# Side-chain substitutions in a minibinder against a YCII-related domain-containing protein

A protein surface built from β-strands and loops, with aromatic, aliphatic and charged side chains close together, poses a mixed chemical problem: a partner has to cover nonpolar groups while compensating the polar groups that it removes from water. Here such a site belonged to a YCII-related domain-containing protein, and the partner was a 75-residue minibinder.

Target sequence, possibly a single domain of the protein: MTAVLALIHLHAFPDGTSDFKLVGVFSTQRKAAEAQAATVELPGFRESPSSFWIVPVEVDATRSPLDTGPDQPLGDLHLLFQTLDHPERGELVKILGAFLSEDQAQAALSNHPGIPAGAELEVTPVDLDERTWTEGFVTVK

Starting binder sequence: GWARLVFYAASDRQLERAVALILRLARENGVDVFITISPAGWRHPGAKYKIIVVFRYNRRLRELIERRVRRLLSQ

Modelled complex:
């Protein structure tokens, strides 16, 4: 596997902006789909059930790919994120890549060739095949 | 236009006070607001909650919410 699957949700606001939530990063399409099915029933998410996206993310494979069964977590991956506070679109988040080691992720952050003005780069560990946002979120009107 | 504000609360009490204040200020100014409250997520380890507030642009309300809520959350 040279790619993993990021399950994201983009909750839309009346002003045309959205709030980005990373539900999880998964080793297979089946696991991502199962996580989506579980998450869509939760508060907040069930109000925007069609706003999920499954996005492939390339893994820097200088190490051997992680060898796991379909239902076993693979351990930590390190994601490189780009975030930008856009005046018309709100907070924009891009997942630039995934890495098997923090050192490789930090090197990629330091050596990244350029980002939009005002954007920031960040490295964050995630557990492969683990779902987050298990309580959903609250909306108030 | 529209106004959008983002806040982070460190505790249940801060969250409750911030949301109550936002709703009171919105009501006092006759403006409907849309609020979402979620766990702060992995990118904000010092915060417990993320609060997003969206409403049709009103300069007075935007200034009040930004100033008052920011002060409340810094306590």
């Amino acid at each position: 596997m040279t790619a993993v699957l990021a399950l994201i949700h983009l909750h839309a606001f009346p002003d045309g902006t959205s709030d980005f939530k990373l539900v999880g990063v998964f080793s297979t399409q089946r696991k991502a789909a199962e996580a989506q099915a579980a998450t869509v029933e939760l508060p907040g998410f069930r109000e925007s059930p069609s706003s999920f996206w499954i996005v492939p993310v390339e893994v820097d494979a200088t190490r051997s790919p992680l060898d796991t069964g379909p239902d076993q977590p693979l351990g930590d991956l390190h994601l490189l994120f780009q975030t930008l506070d856009h005046p018309e679109r709100g907070e924009l988040v891009k997942i630039l890549g995934a890495f098997l080691s923090e050192d490789q992720a930090q090197a990629a952050l330091s050596n990244h060739p350029g980002i939009p003005a005002g954007a920031e780069l960040e490295v964050t560990p995630v557990d492969l095949d683990e779902r987050t946002w298990t309580e959903g979120f609250v909306t108030v009107k | 236009g529209w106004a959008r504000l983002v806040f982070y609360a460190a505790s249940d009490r801060q969250l409750e006070r911030a949301v109550a204040l936002i709703l009171r200020l919105a009501r006092e100014n006759g403006v409907d607001v849309f609020i979402t409250i979620s766990p702060a997520g992995w990118r904000h380890p010092g915060a417990k909650y993320k609060i997003i507030v969206v409403f049709r642009y009103n300069r007075r309300l935007r200034e009040l919410i930004e100033r008052r809520v920011r002060r409340l959350l810094s306590q």

Each design made one substitution in the parent sequence, meaning the best-ranked binder up to that point, and was compared with it. All structures and outcomes were computational predictions, and none was verified by experiment.

## 1. R43I

The loop substitution R43I ranked lower than the starting sequence. It exchanged a long cationic side chain for a branched hydrocarbon, but neither binder was placed reliably on the target, so contacts could not explain the decline.

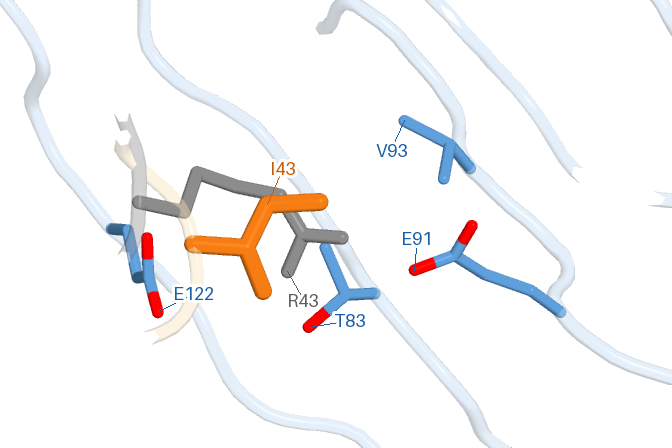
Binder substitution R43I, with the old side chain in gray, the new one in orange, and target T83, E91, V93 and E122 in blue. The close-ups each come from a single predicted structure, whose polar contacts are dashed; some don't hold up in repeat predictions, and the text doesn't count them.

## 2. I52L

I52L, in the binder's third strand, was inferior by the score. The substitution moved a branch point without changing size, and with both placements uncertain, no structural cause could be assigned.

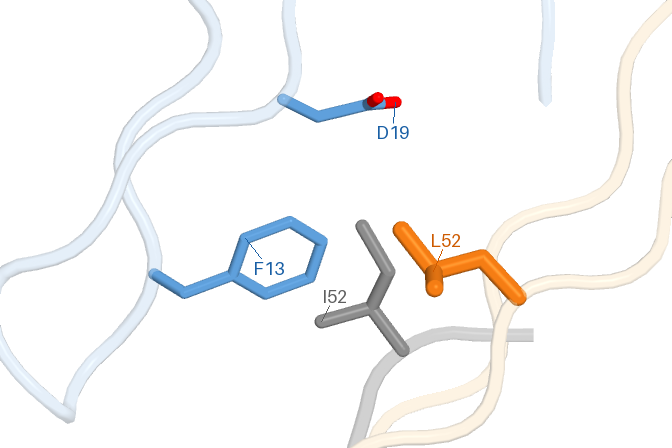
I52L with target residues F13 and D19.

## 3. S38D

Introducing S38D into the second strand was predicted to be damaging. A carboxylate replaced a small hydroxyl group, and the binder still had no well-defined position from which to interpret the result.

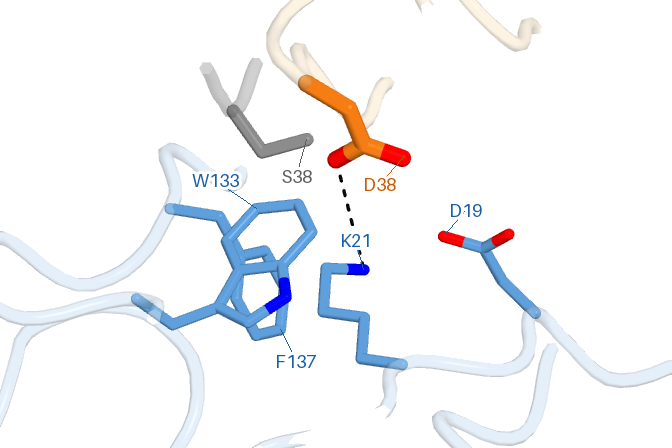
S38D with target D19, K21, W133 and F137.

## 4. F34V

F34V, also in the second strand, ranked about level with the parent sequence. Removing the aromatic ring left the docking unresolved, and the starting sequence was retained.

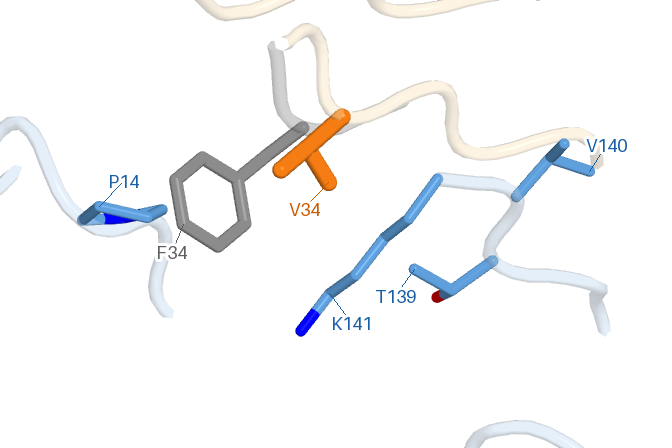
F34V with target P14, T139, V140 and K141.

## 5. P39W

With P39W, the modelled interface improved greatly. The binder now adopted a confident placement, in which W39, on its second strand, lay against target W133. The indole offered a broad nonpolar face, and removing proline also restored a backbone NH and relaxed a conformational restriction; either effect may have contributed. This design became the parent sequence.

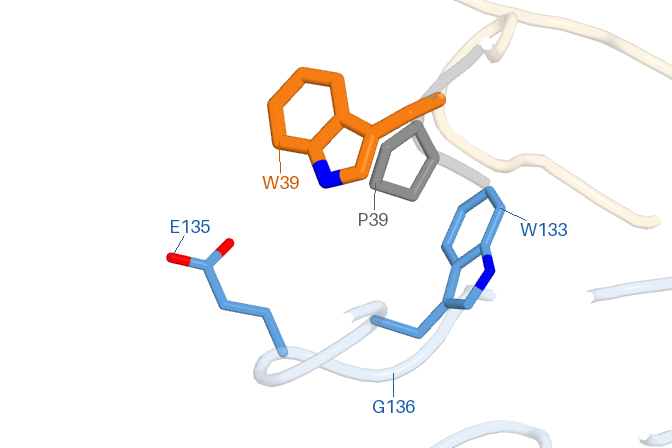
P39W with target W133, E135 and G136.

## 6. W2N

The first-strand substitution W2N ranked far lower. Binder W2 had rested against the target loop residues P14 and D15, whereas the asparagine design could no longer be placed reliably. A small polar amide probably could not replace the surface that an indole presents to a proline ring.

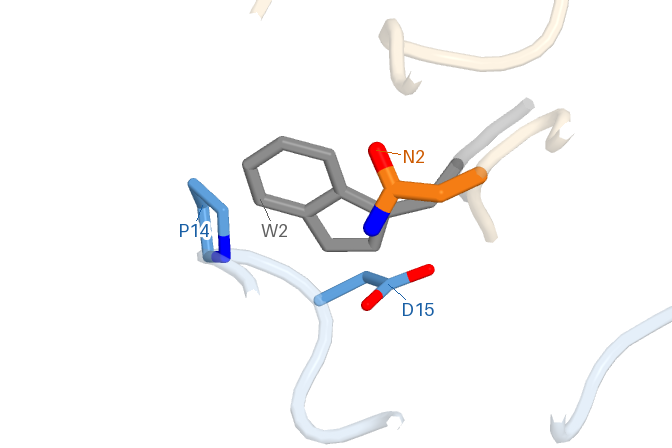
W2N with target P14 and D15.

## 7. I35R

I35R was predicted to be severely damaging. In the binder's second strand, I35 had both contacted target V140 and formed a main-chain hydrogen bond with it. With arginine the whole arrangement became uncertain, suggesting that a charged group was poorly accommodated beside this nonpolar residue.

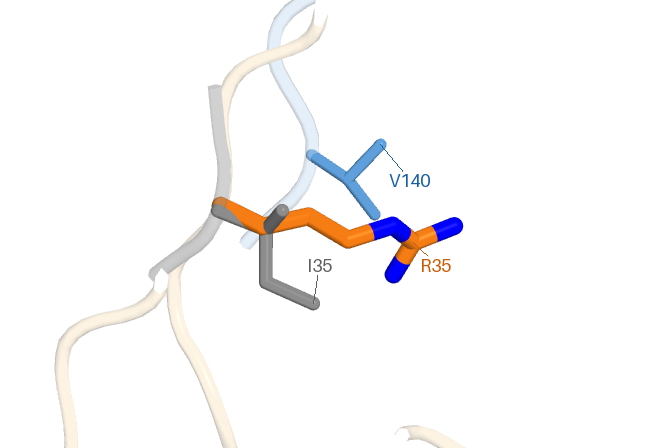
I35R with target V140.

## 8. R43Y

The modelled interface deteriorated with R43Y. Binder R43 had formed salt bridges with target D85 and E91, and had touched and hydrogen-bonded to T83. Tyrosine instead hydrogen-bonded to target E91 and lay against E122, while binder W42 lost its contact with E122. A neutral ring apparently suited this acidic patch less well than a cation.

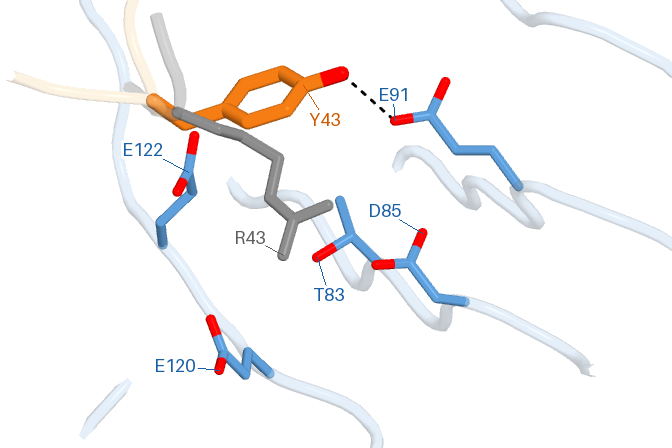
R43Y with target T83, D85, E91, E120 and E122.

## 9. K50I

K50I, in the third strand, was far inferior by the score. The lysine had formed salt bridges with target D19 and E91, and without it the binder had no dependable placement. Positive charge probably helped to offset these neighbouring carboxylates, which a hydrocarbon could not do.

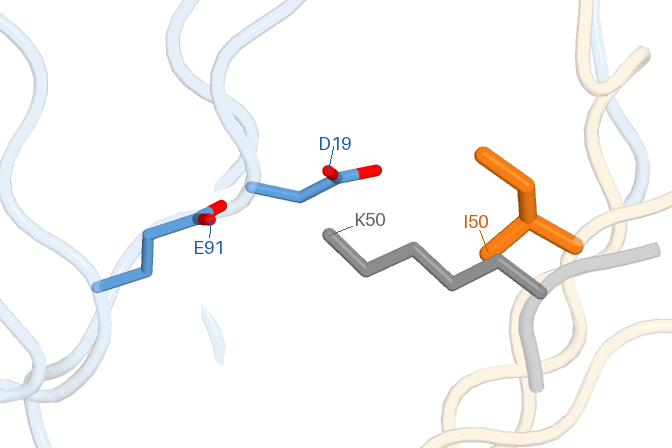
K50I with target D19 and E91.

## 10. I52L

Repeated in the parent sequence carrying W39, I52L ranked far lower. Binder I52 had sat against target F13 and D19, but the leucine design lost its defined orientation. Because the two side chains are isomers, shape or the greater strand preference of isoleucine was a likelier cause than size.

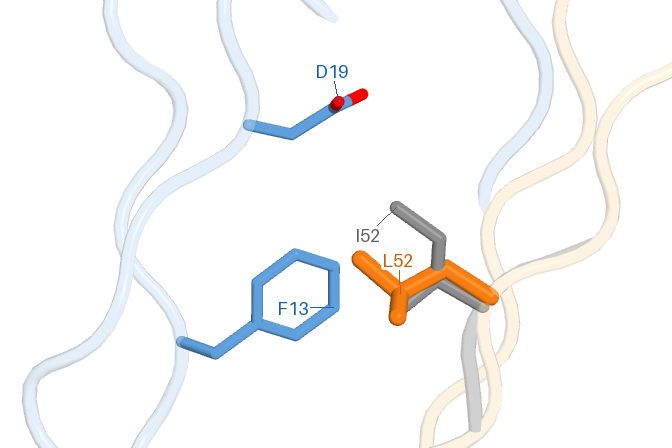
I52L alongside target F13 and D19.

## 11. G41Q

The loop substitution G41Q was predicted to be highly advantageous. Glycine had made no persistent contact, whereas glutamine hydrogen-bonded to the backbone of target L22 and lay against L22 and W133. Its methylene groups and terminal amide plausibly anchored the loop by combining packing with a directional bond. G41Q joined P39W in the parent sequence.

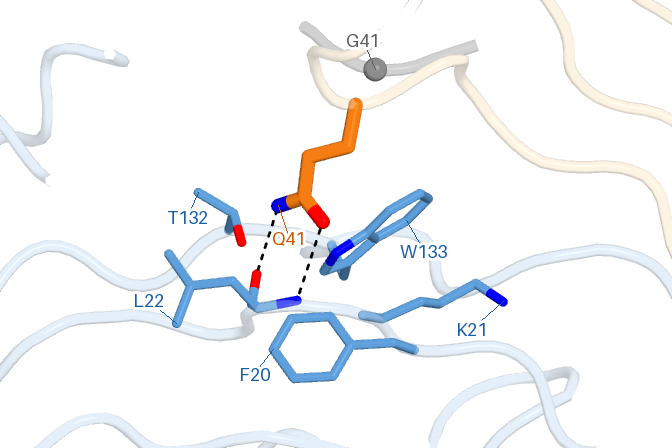
G41Q with target F20, K21, L22, T132 and W133.

## 12. Q41D

At the same position, Q41D ranked lower. The shorter aspartate gave up the contacts with target L22 and W133 and brought negative charge near target E91, so lost reach and repulsion may both have mattered. Binder W42 also gained a hydrogen bond to target E122 but lost contact with F20.

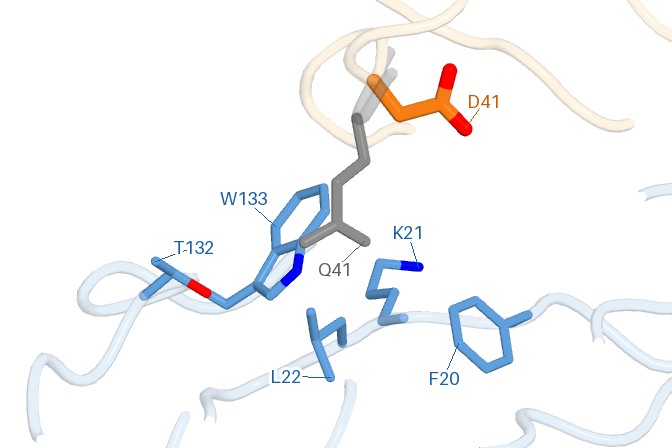
Q41D with target F20, K21, L22, T132 and W133.

## 13. F34V

In this later background, F34V was predicted to be tolerated, with essentially no change in rank. Phenylalanine had contacted target P14 and K141, while valine contacted F13 and P14. One contact seemingly compensated for the other, and the parent sequence kept F34.

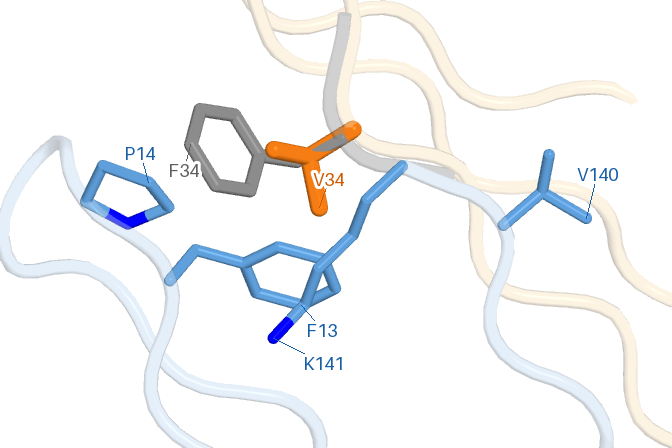
F34V with target F13, P14, V140 and K141.

## 14. V54A

V54A, in the third strand, was inferior by the score. Valine had fitted against target F13 and D15, but alanine only grazed F13. Elsewhere, binder S38 gained contact with target F137, and binder R4 lost contact with target G90. A lone methyl group was probably too small for this position.

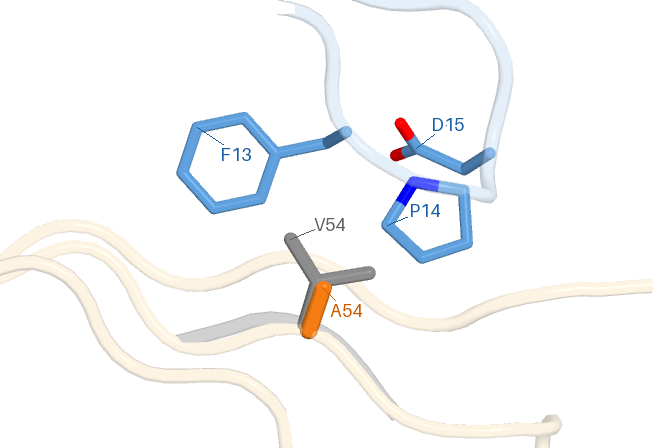
V54A with target F13, P14 and D15.

## 15. I52L

With both W39 and Q41 present in the binder, I52L ranked lower. Leucine kept the contacts of isoleucine with target F13 and D19, and binder F34 additionally reached F13. The contacts therefore did not explain the decline, although its direction matched both earlier tests.

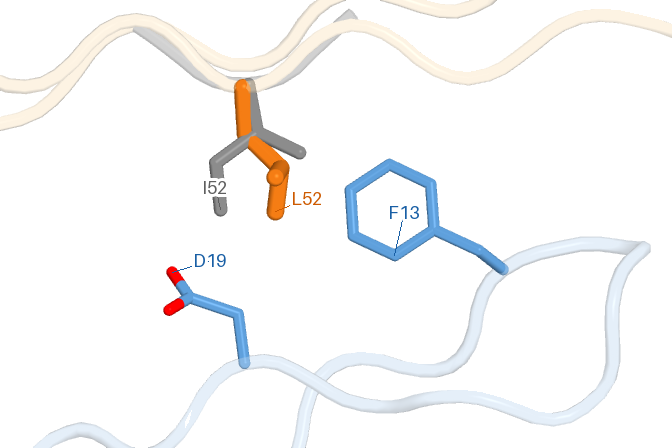
Close-up of I52L and target F13 and D19.

## 16. W42N

W42N caused the modelled interface to deteriorate. From the binder loop, tryptophan had engaged a hydrophobic cluster of target F20, L22, F81 and V93, while asparagine made no lasting contact. Binder Q41 also lost its hydrogen bond and packing with target L22, and binder F34 parted from target K141. The large ring may thus have both covered the cluster and positioned its neighbour.

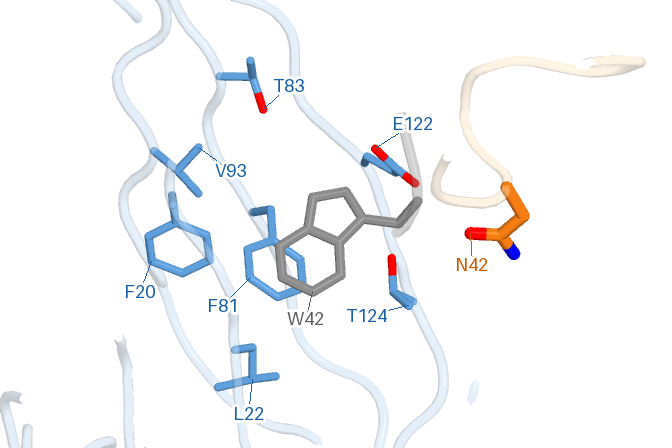
W42N with target F20, L22, F81, T83, V93, E122 and T124.

## 17. W39V

The W39V design ranked below the parent sequence. Both side chains touched target W133, so the identity of the partner did not account for the difference. Valine presumably offered less surface to that aromatic ring than tryptophan did.

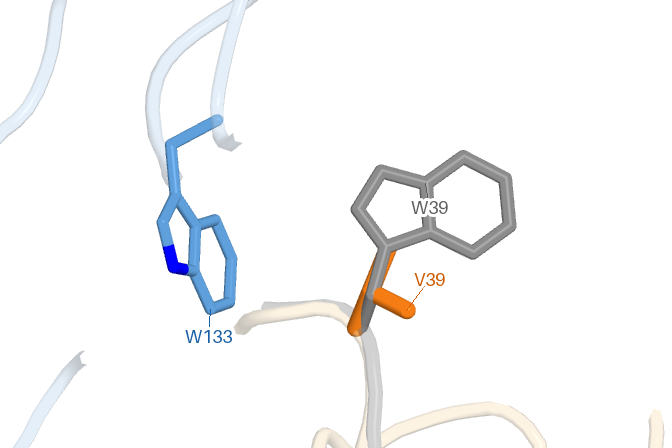
W39V with target W133.

## 18. V54T

V54T was predicted to be damaging. Threonine retained the contact with target F13 but not that with D15. Binder R4 left target G90 to contact D15 and form a salt bridge, and binder F34 exchanged target P14 for T139. Since threonine resembles valine in shape, its hydroxyl may have been unfavorable beside F13, although the accompanying shifts complicated this reading.

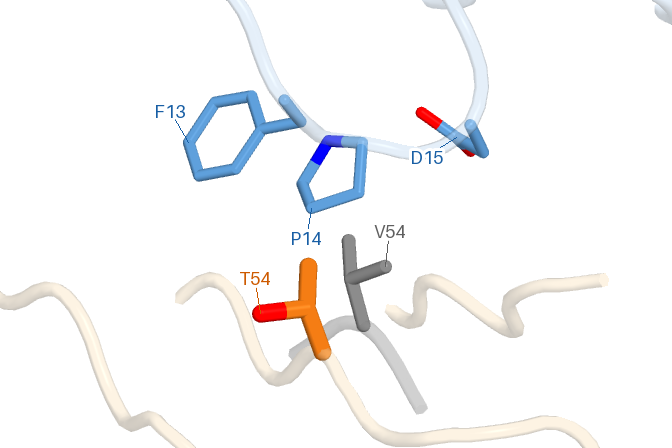
V54T with target F13, P14 and D15.

## 19. I35M

I35M was superior by the score. In the current parent sequence, binder I35 had kept its main-chain hydrogen bond with target V140 but no longer packed against it. Methionine preserved the bond and restored the packing, perhaps through its longer, flexible nonpolar chain. Binder Q41 also gained a hydrogen bond to target W133, and the substitution was retained.

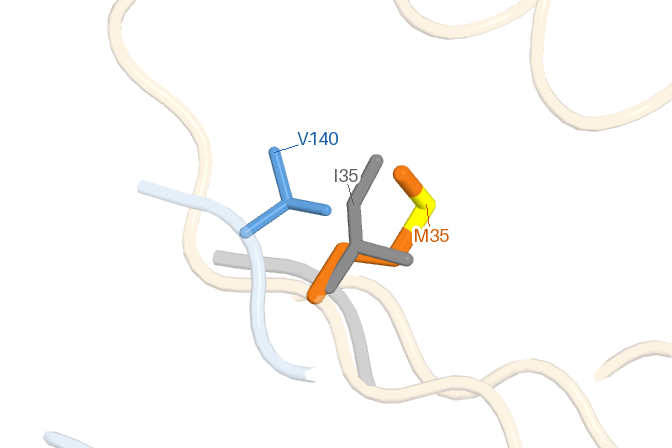
I35M with target V140.

## Final design and preferences of the site

The best design combined P39W, G41Q and I35M. It ranked far higher than the starting sequence, and its interface was predicted with confidence.

Final binder sequence: GWARLVFYAASDRQLERAVALILRLARENGVDVFMTISWAQWRHPGAKYKIIVVFRYNRRLRELIERRVRRLLSQ

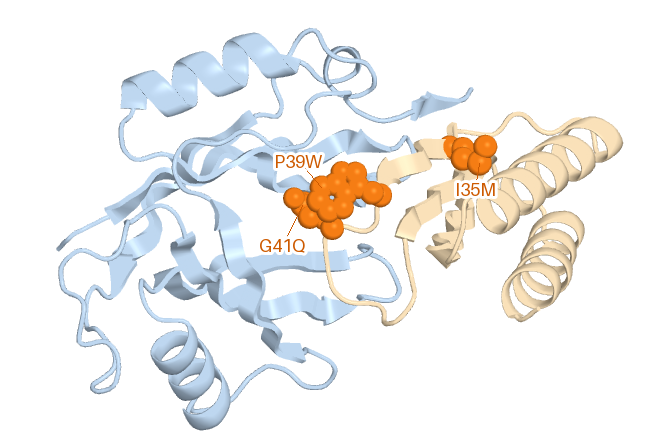
The whole final complex, with the target in pale blue, the binder in pale orange, and side chains that differ from the start as orange spheres.

The predictions favored a binder whose second strand paired with the target, through main-chain hydrogen bonds from binder M35 and I37 to target V140 and V138, respectively. Position 35 did best with a flexible nonpolar side chain. Tryptophan was preferred at binder position 39 against target W133, at position 2 against target P14 and D15, and at position 42 against target F20, F81 and V93. The β-branched hydrocarbons of binder I52 and V54 suited target F13, whereas position 34 accepted either phenylalanine or valine.

Among polar groups, the predictions favored glutamine at binder position 41, reaching target W133 and the backbone of L22, and lysine at position 50, pairing with target D19 and E91. Arginine outranked both alternatives at position 43, although in the final model it made only a backbone hydrogen bond to target E122. The predictions disfavored shrinking the interface tryptophans, removing either of those positive charges, and introducing arginine at 35, aspartate at 38 or 41, leucine at 52, or a smaller or more polar residue at 54.